User: The site on this DUF5659 domain-containing protein is a greasy patch of helix and loop bordered by charged side chains. How can an antibody Fv cover it while satisfying that polar rim?

Target: MDTKTTVLCGANSYTRKYYFNPAFKLLPDSVKKELQIMCVTFTESAGGQITLEFDHLGNLKFKVAADDADYLFDEIESGMLISSFQRKKRELLEEIELFYKAVILKMEL

Starting Fv: VH: QVQLVQSGAEVKKPGASVKVSCKAFGYDFTYLLIHWVRQAPGQGLEWVGWIFARTGKNNYAQKFQGRVTMTRDTSISTAYMELSRLRSDDTAVYYCARSLALMLSFDIWGQGTMVTVSS VL: DIQMTQSPSSVSASVGDRVTIACRASESLGYYLNWYQQRPGKAPQLLIYAITNLQSGVPSRFSGSGSGTDFTLTINSLQPEDFATYYCQQNEKSPLTFGGGTKLEIK

In silico complex, binder last:
């Protein structure tokens, strides 16, 4: 129950697919585009899978996965990209968290 | 209780400046934008601009560029709008209102501040 | 700038009537259309955000619809407290702009 998460978006290098959760359709189009670019940049550069999801407290988390047999997955690049996204997009990610809490979860801020 | 409380009515002469305050209660002031919207007597609503309380970043309607300055003091949860070189057609009620940065709907409004510009 | 045109500018109606108010944008909007109610001498209050979503505490007799450039606020079974001025507002592009308002008066 308290480990339940809500997916925002993600990309998968093995299927070459991007997913955006339609529950978040009210986010600005520019924000949806930035999210897609972020996820696709990750998978094109590091490989594997990336998911942005909210934990049960409404905090946005990056989740990364790779097939055990995927020797092309770049763990160092993965870590550097996630750190760069969290630093360079900090304000955007915080605003997305506030949107989720207020608009989706209907919380008082 | 979430609310925005504005400063009292002002009477000014043409050419002067006015500074209106908007104090926030009941929420974290730094999370949200404060918009300023004005309404001339008997007229509709006109957006002036917004300030992001956390960063102090502004966005002003082109019509007010060069005459309006929006500031805030996060230590007292208060936003300010200063309008300079006042003209008689600046006579209006000035409202502050809040929104999320990513959802520009104004869910809480201040009570309004009447600014009268007359000779 | 996106211009918002409301019609009618005023309407007379009786308690219990159904009223529709139209709002037209000069450019296509996404979801970024809100409705506000303003009672005389009071600040505006948010009724509907993102075309169709009722703000918390707003009675279900209010509804919003539309897409593109054409939007409608509908009030079913008017109540005495609904006599006010109504404004649409776009937040697709800066500057944020409002319709000219529709004054709803008791017949």
């Amino acid at each position: 129950m308290d480990t339940k998460t809500t997916v925002l978006c993600g990309a998968n290098s093995y299927t070459r697919k991007y997913y955006f959760n339609p529950a978040f359709k009210l986010l600005p189009d520019s924000v949806k585009k930035e999210l897609q670019i972020m996820c696709v940049t990750f998978t094109e550069s590091a490989g594997g899978q990336i998911t942005l999801e909210f934990d049960h407290l409404g905090n946005l988390k990056f989740k990364v996965a790779a097939d055990d047999a995927d020797y092309l997955f770049d763990e160092i690049e993965s870590g550097m990209l996630i750190s760069s996204f969290q630093r360079k997009k900090r304000e955007l990610l915080e605003e997305i968290e506030l949107f989720y809490k207020a608009v989706i979860l209907k919380m008082e801020l | 209780q979430v609310q925005l409380v504005q400063s009292g009515a002002e009477v000014k002469k043409p050419g002067a400046s006015v500074k209106v305050s908007c104090k926030a209660f009941g929420y974290d002031f730094t999370y949200l934008l404060i918009h300023w919207v004005r309404q001339a007597p008997g007229q509709g609503l006109e957006w002036v601009g917004w300030i992001f309380a956390r960063t102090g970043k502004n966005n002003y309607a082109q019509k007010f560029q060069g005459r309006v300055t929006m500031t805030r003091d996060t230590s007292i949860s208060t936003a300010y709008m200063e309008l300079s070189r006042l003209r008689s057609d600046d006579t209006a009620v000035y409202y502050c209102a809040r929104s999320l940065a990513l959802m520009l709907s104004f869910d809480i409004w201040g009570q309004g501040t009447m600014v009268t510009v007359s000779s | 700038d996106i211009q918002m045109t409301q019609s009618p500018s005023s309407v007379s109606a009786s308690v219990g009537d159904r009223v529709t108010i139209a709002c037209r944008a000069s450019e296509s909007l996404g979801y970024y259309l809100n409705w506000y109610q303003q009672r005389p001498g009071k600040a505006p209050q948010l009724l509907i955000y993102a075309i169709t979503n009722l703000q918390s505490g707003v009675p279900s007799r209010f509804s919003g619809s539309g897409s593109g450039t054409d939007f409608t606020l509908t009030i079913n079974s008017l109540q005495p407290e609904d006599f006010a001025t109504y404004y649409c507002q776009q937040n697709e592009k800066s500057p944020l702009t409002f319709g000219g308002g529709t004054k709803l008066e008791i017949k």

Model: Every structure and binding effect discussed here is computed, not measured. H: and L: mark the antibody's heavy and light chains, and unprefixed residues are the target's. Numbering is sequential along each chain, not by an antibody scheme.

At the start, CDR-H3 lies across the patch, which includes Val31, Ile96, Leu98 and Phe99. CDR-H1 sits near the C-terminal Leu109, CDR-H2 faces Glu94 and Glu95, and the light chain meets the loop around Leu26.

User: Is H:Y27F an upgrade over the start?

Model: No, it's predicted to be a sideways move, so the start remains the working design. Either ring at this CDR-H1 position only grazes Leu109, suggesting that the hydroxyl adds little.

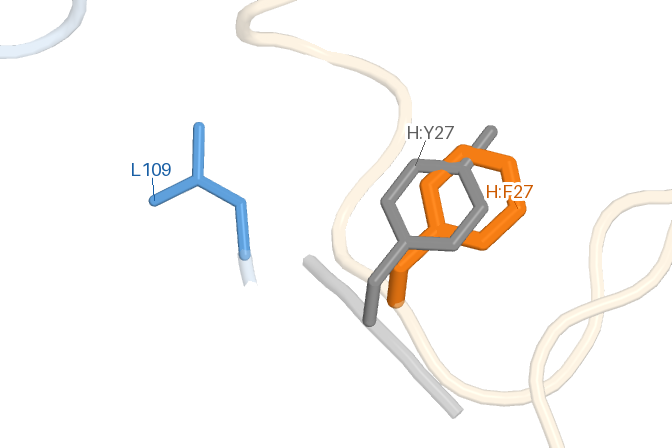
H:Y27F near Leu109, with the old side chain gray, the new one orange and the target blue. Here and below, any dashes link polar atoms that lie close in one sampled model; a bond that most other predictions lack is treated as absent in the text.

User: Should I expect H:D28T to boost binding?

Model: Yes, a boost is predicted, and this candidate becomes the working design. In CDR-H1, aspartate hardly reaches Leu109, whereas threonine makes two kinds of hydrogen bond to its backbone, one of them main chain to main chain. A neutral residue probably approaches the target's acidic end more easily.

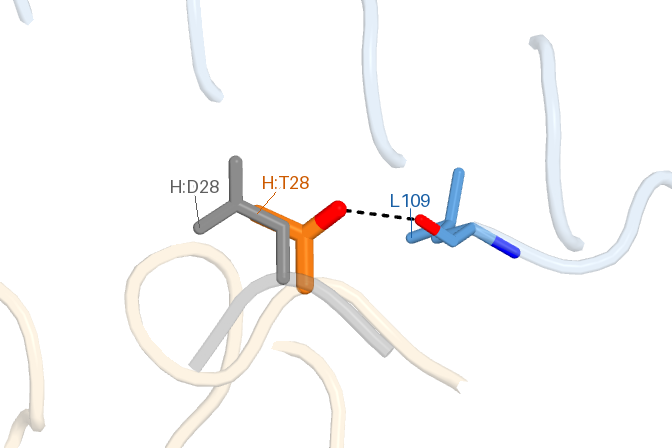
H:D28T beside the target's Leu109.

User: Rate H:L102I: helps, hurts, or neutral?

Model: It hurts predicted binding. This CDR-H3 leucine nestles against Pro28, Val31, Glu95 and Ile96. Isoleucine trades Val31 and Ile96 for Phe99, which H:Leu100 also picks up. Branching nearer the backbone seems to fit this surface less well, so leucine stays.

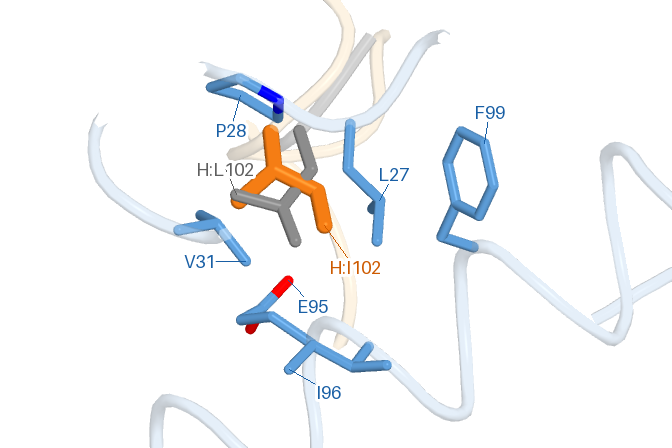
H:L102I among Leu27, Pro28, Val31, Glu95, Ile96 and Phe99.

User: True or false: H:Y27Q would outperform the working design.

Model: False, it's expected to underperform. Tyrosine brushes Glu108 and Leu109, glutamine only Leu109. Elsewhere, L:Tyr32 gains a hydrogen bond to the Leu26 backbone, but H:Leu100 loses Leu98. Since phenylalanine is tolerated, an aromatic ring may help shape the loop.

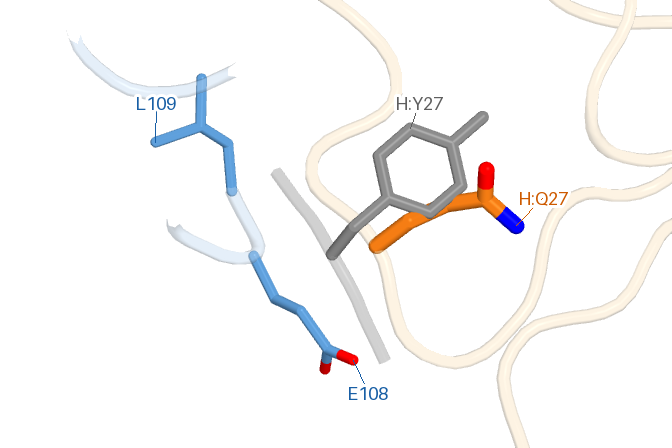
H:Y27Q near Glu108 and Leu109.

User: Can I order H:G26Y without worrying about losing binding?

Model: No, modelled binding drops. This CDR-H1 glycine has no lasting target contact, and tyrosine merely skims Leu109. The contacts don't explain the decline, though the loop may need glycine's flexibility.

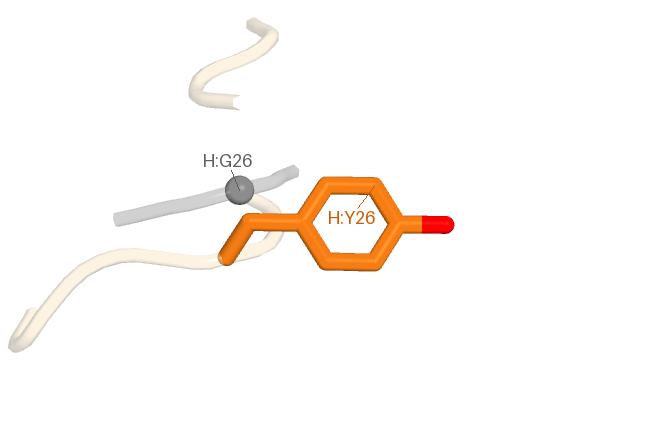
H:G26Y, with no target residue near enough to draw.

User: Is H:R54K an upgrade?

Model: No, the prediction is about level, so arginine stays. From CDR-H2 it forms salt bridges with Glu94 and Glu95, while lysine pairs only with Glu94. The second bridge apparently adds little from this position.

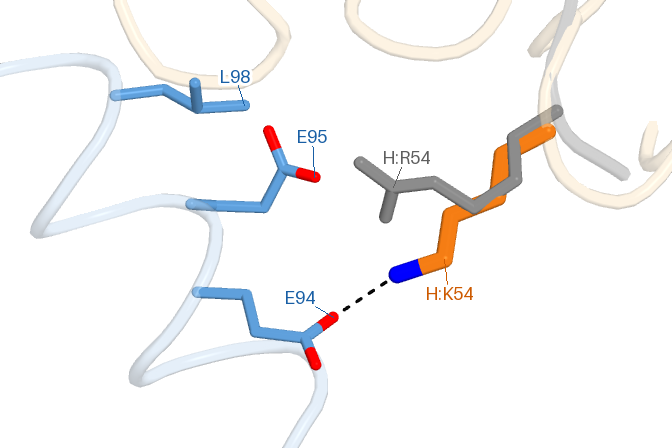
H:R54K with Glu94, Glu95 and Leu98.

User: Should I expect a boost from H:L102I/L:Y32V/L:Y49H?

Model: No, expect a steep decline. H:Ile102 swaps Val31 for Phe99, and H:Leu100 shifts from Ala102 to Phe99. In CDR-L1, valine gives up L:Tyr32's hydrogen bond to the Leu27 backbone. In the framework, histidine gives up L:Tyr49's bond to Lys106 and just grazes Val103. Losing those polar anchors plausibly compounds the isoleucine's cost, but their shares can't be separated.

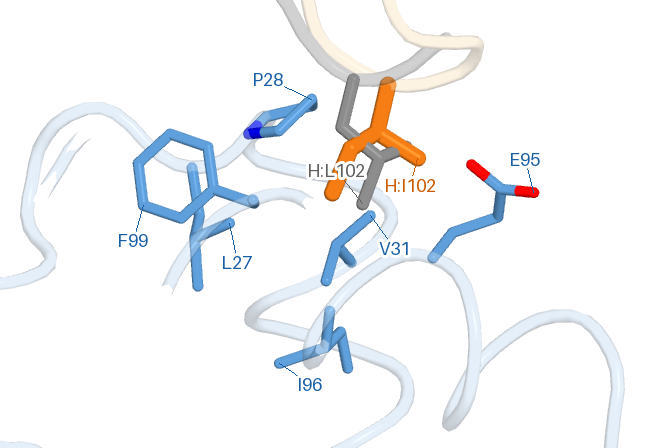
H:L102I from this candidate, with Leu27, Pro28, Val31, Glu95, Ile96 and Phe99.

User: How would you rate H:L32F/H:R54S/L:N91Y?

Model: It helps, by prediction, and all three mutations enter the working design. In CDR-H1, phenylalanine rests against Leu109, which leucine scarcely reaches. Serine drops both of arginine's salt bridges, and neither residue at L:91, in CDR-L3, steadily touches the target. Meanwhile, L:Tyr32 gains packing with Pro28 and hydrogen bonds to Asp29, including its backbone. These gains may outweigh the lost bridges, but no single mutation can take the credit.

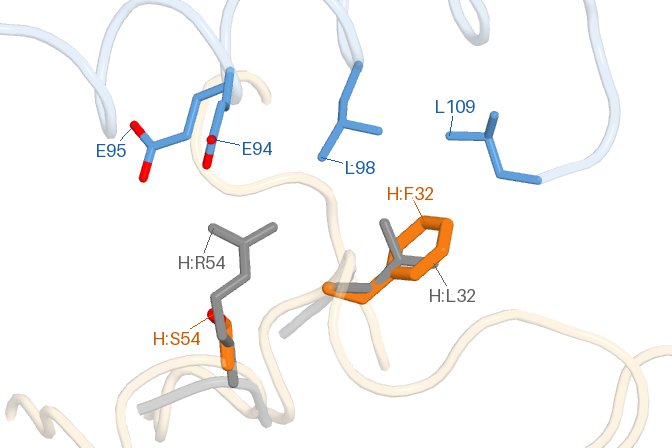
H:R54S and H:L32F with Glu94, Glu95, Leu98 and Leu109.

User: True or false: L:A50I would beat that design.

Model: False, its computed binding is weaker. Alanine and isoleucine both lean on Leu26 from CDR-L2, so the extra bulk finds no new partner.

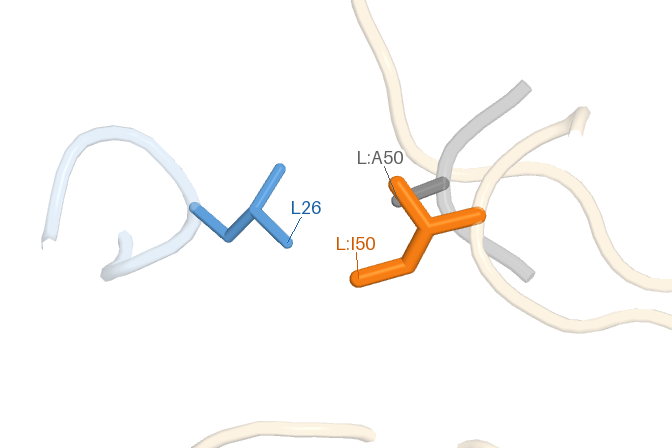
L:A50I beside Leu26.

User: Can I order H:Y31I without risking binding?

Model: No, binding is expected to fall. Isoleucine keeps this CDR-H1 tyrosine's contacts with Leu98 and Leu109, but may cover them less well than a broad ring. H:Met103 gains contact with Leu26, while L:Glu92 comes close to the like-charged Asp29.

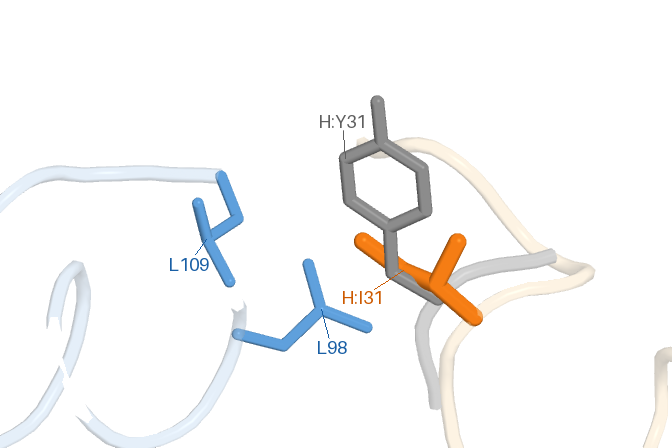
H:Y31I with Leu98 and Leu109.

User: Would L:A50Y be an upgrade?

Model: No, it's a predicted downgrade. Tyrosine meets Leu26 as alanine does, but L:Tyr32 loses a hydrogen bond to Asp29. The large ring may nudge the light chain out of position.

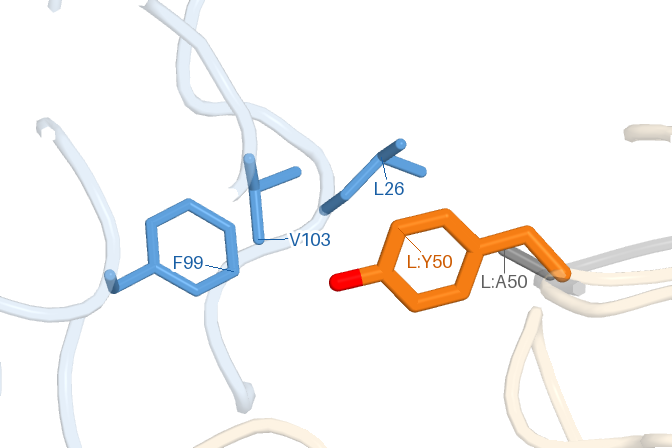
L:A50Y with Leu26, Phe99 and Val103.

User: Should I expect L:A50V to boost binding?

Model: No, expect a decline. Leu26 remains the partner, so the contacts offer no clear cause. With valine, isoleucine and tyrosine all trailing alanine, space here is probably tight.

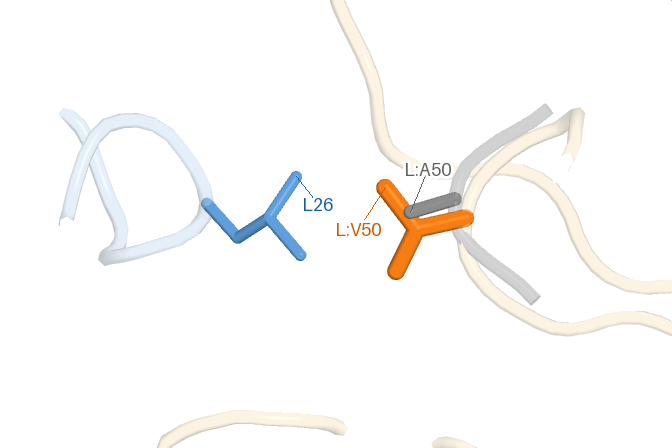
L:A50V beside Leu26.

User: Does H:Y31L help, hurt, or make no difference?

Model: It hurts in the model. Leucine holds Leu98 but lets go of Leu109, and L:Glu92 again approaches Asp29. Both aliphatic replacements fall short, which suggests that tyrosine's shape better spans the two target leucines.

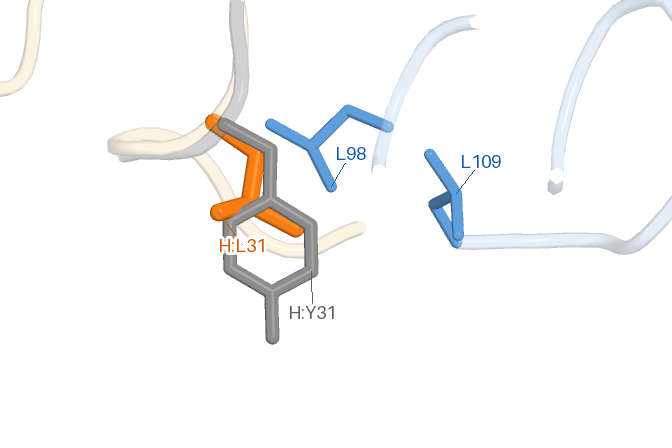
H:Y31L with Leu98 and Leu109.

User: True or false: H:F52K would outperform the working design.

Model: True, it's predicted to bind better, and the mutation is carried forward. The CDR-H2 phenylalanine only brushes Glu91 and Glu95. Lysine lies along Glu91 and forms salt bridges with both, so a flexible, positive side chain appears to suit this acidic edge.

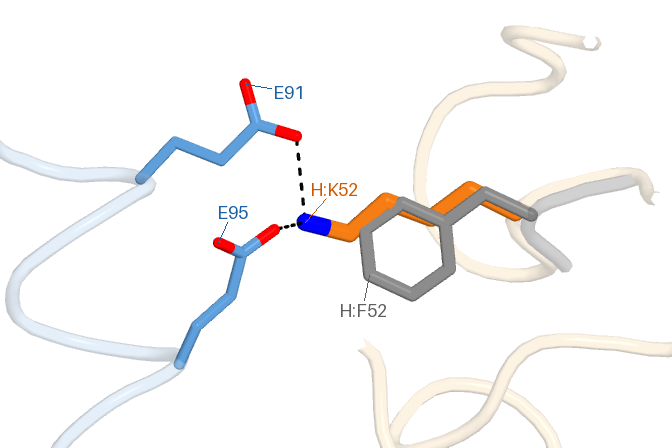
H:F52K with Glu91 and Glu95.

User: On this background, can I order H:Y27F without losing binding?

Model: Yes, predicted binding holds steady, though without a gain the working design keeps tyrosine. Both rings skim Leu109, and H:Leu100 loses its Leu98 contact at no evident cost.

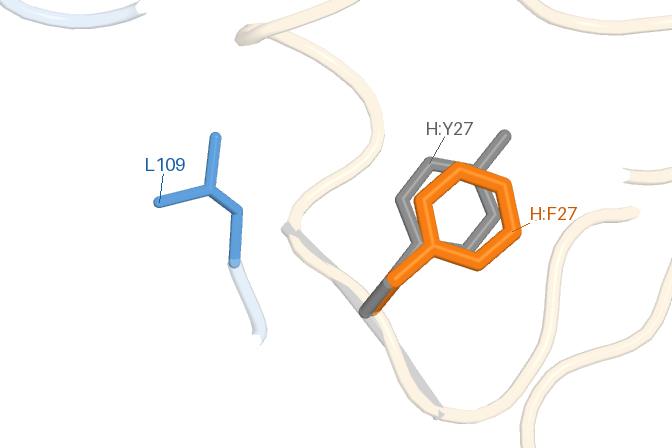
H:Y27F near the target's Leu109.

User: Is H:Y31F/H:L102E/L:Y49E an upgrade?

Model: No, it's a large predicted downgrade. The candidate can't be placed reliably on the target, so its contacts are unknown. In the working design, H:Tyr31 covers Leu98 and Leu109, L:Tyr49 hydrogen-bonds to Lys106, and H:Leu102 sits in a mostly nonpolar cluster beside Glu95. Burying a negative charge there is a plausible problem, but that mutation isn't tested alone.

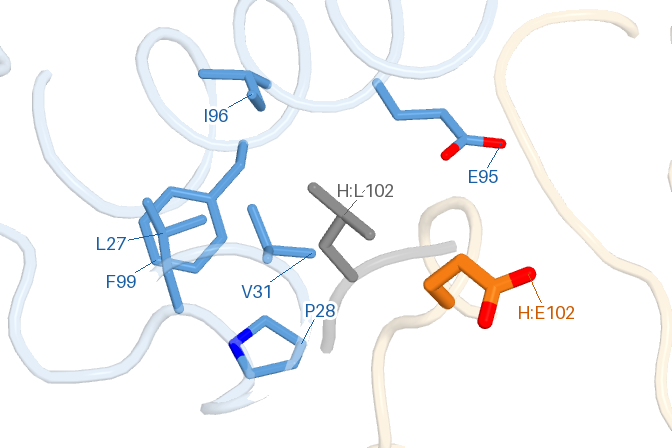
H:L102E laid onto the earlier design's pose, with Leu27, Pro28, Val31, Glu95, Ile96 and Phe99.

User: Should I expect a boost from H:F32Y?

Model: No, expect about the same binding, so phenylalanine stays. Both rings press against Leu109, and although H:Leu102 adds a Phe99 contact, the hydroxyl brings no apparent benefit.

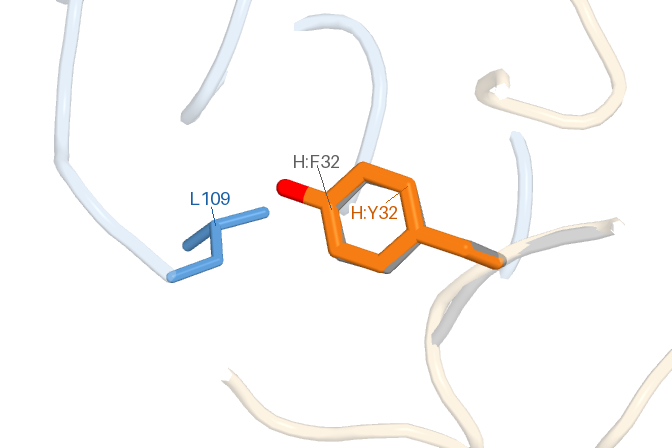
H:F32Y beside Leu109.

User: Which design ranks best overall?

Model: The one carrying H:D28T/H:L32F/H:F52K/H:R54S/L:N91Y. It is predicted to bind far better than the start, and its interface is modelled with confidence.

Its sequence: VH: QVQLVQSGAEVKKPGASVKVSCKAFGYTFTYFLIHWVRQAPGQGLEWVGWIKASTGKNNYAQKFQGRVTMTRDTSISTAYMELSRLRSDDTAVYYCARSLALMLSFDIWGQGTMVTVSS VL: DIQMTQSPSSVSASVGDRVTIACRASESLGYYLNWYQQRPGKAPQLLIYAITNLQSGVPSRFSGSGSGTDFTLTINSLQPEDFATYYCQQYEKSPLTFGGGTKLEIK

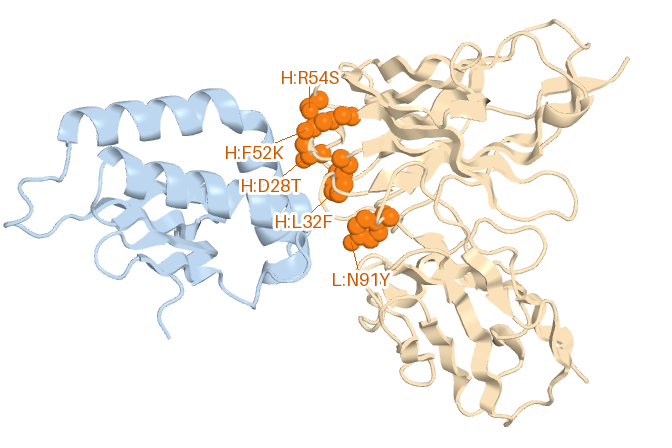
The final complex, with the target pale blue, the binder pale orange and side chains that differ from the start as orange spheres.

User: What does this target want from a binder?

Model: The predictions favor a nonpolar center, with H:Leu100 on Leu98 and Ala102, H:Leu102 among Pro28, Val31 and Ile96, and H:Met103 on Leu26, Phe99 and Val103. Around Leu109, they favor neutral H:Thr28 for backbone hydrogen bonds and aromatic rings at H:31 and H:32 for packing.

The acidic rim suits well-placed positive charge: H:Lys52 pairs with Glu91 and Glu95, and H:Lys57 with Glu91, while the charge at H:54 appears dispensable. On the light chain, L:Tyr31 and small L:Ala50 cover Leu26, L:Tyr32 hydrogen-bonds to Leu27 and Asp29, and L:Tyr49 to Lys106.

The predictions argue against enlarging L:Ala50, and against tyrosine at H:26, glutamine at H:27, aliphatic residues at H:31 and isoleucine at H:102. Charge in the center and loss of the hydrogen-bonding light-chain tyrosines also look risky, though that evidence comes only from combined mutations.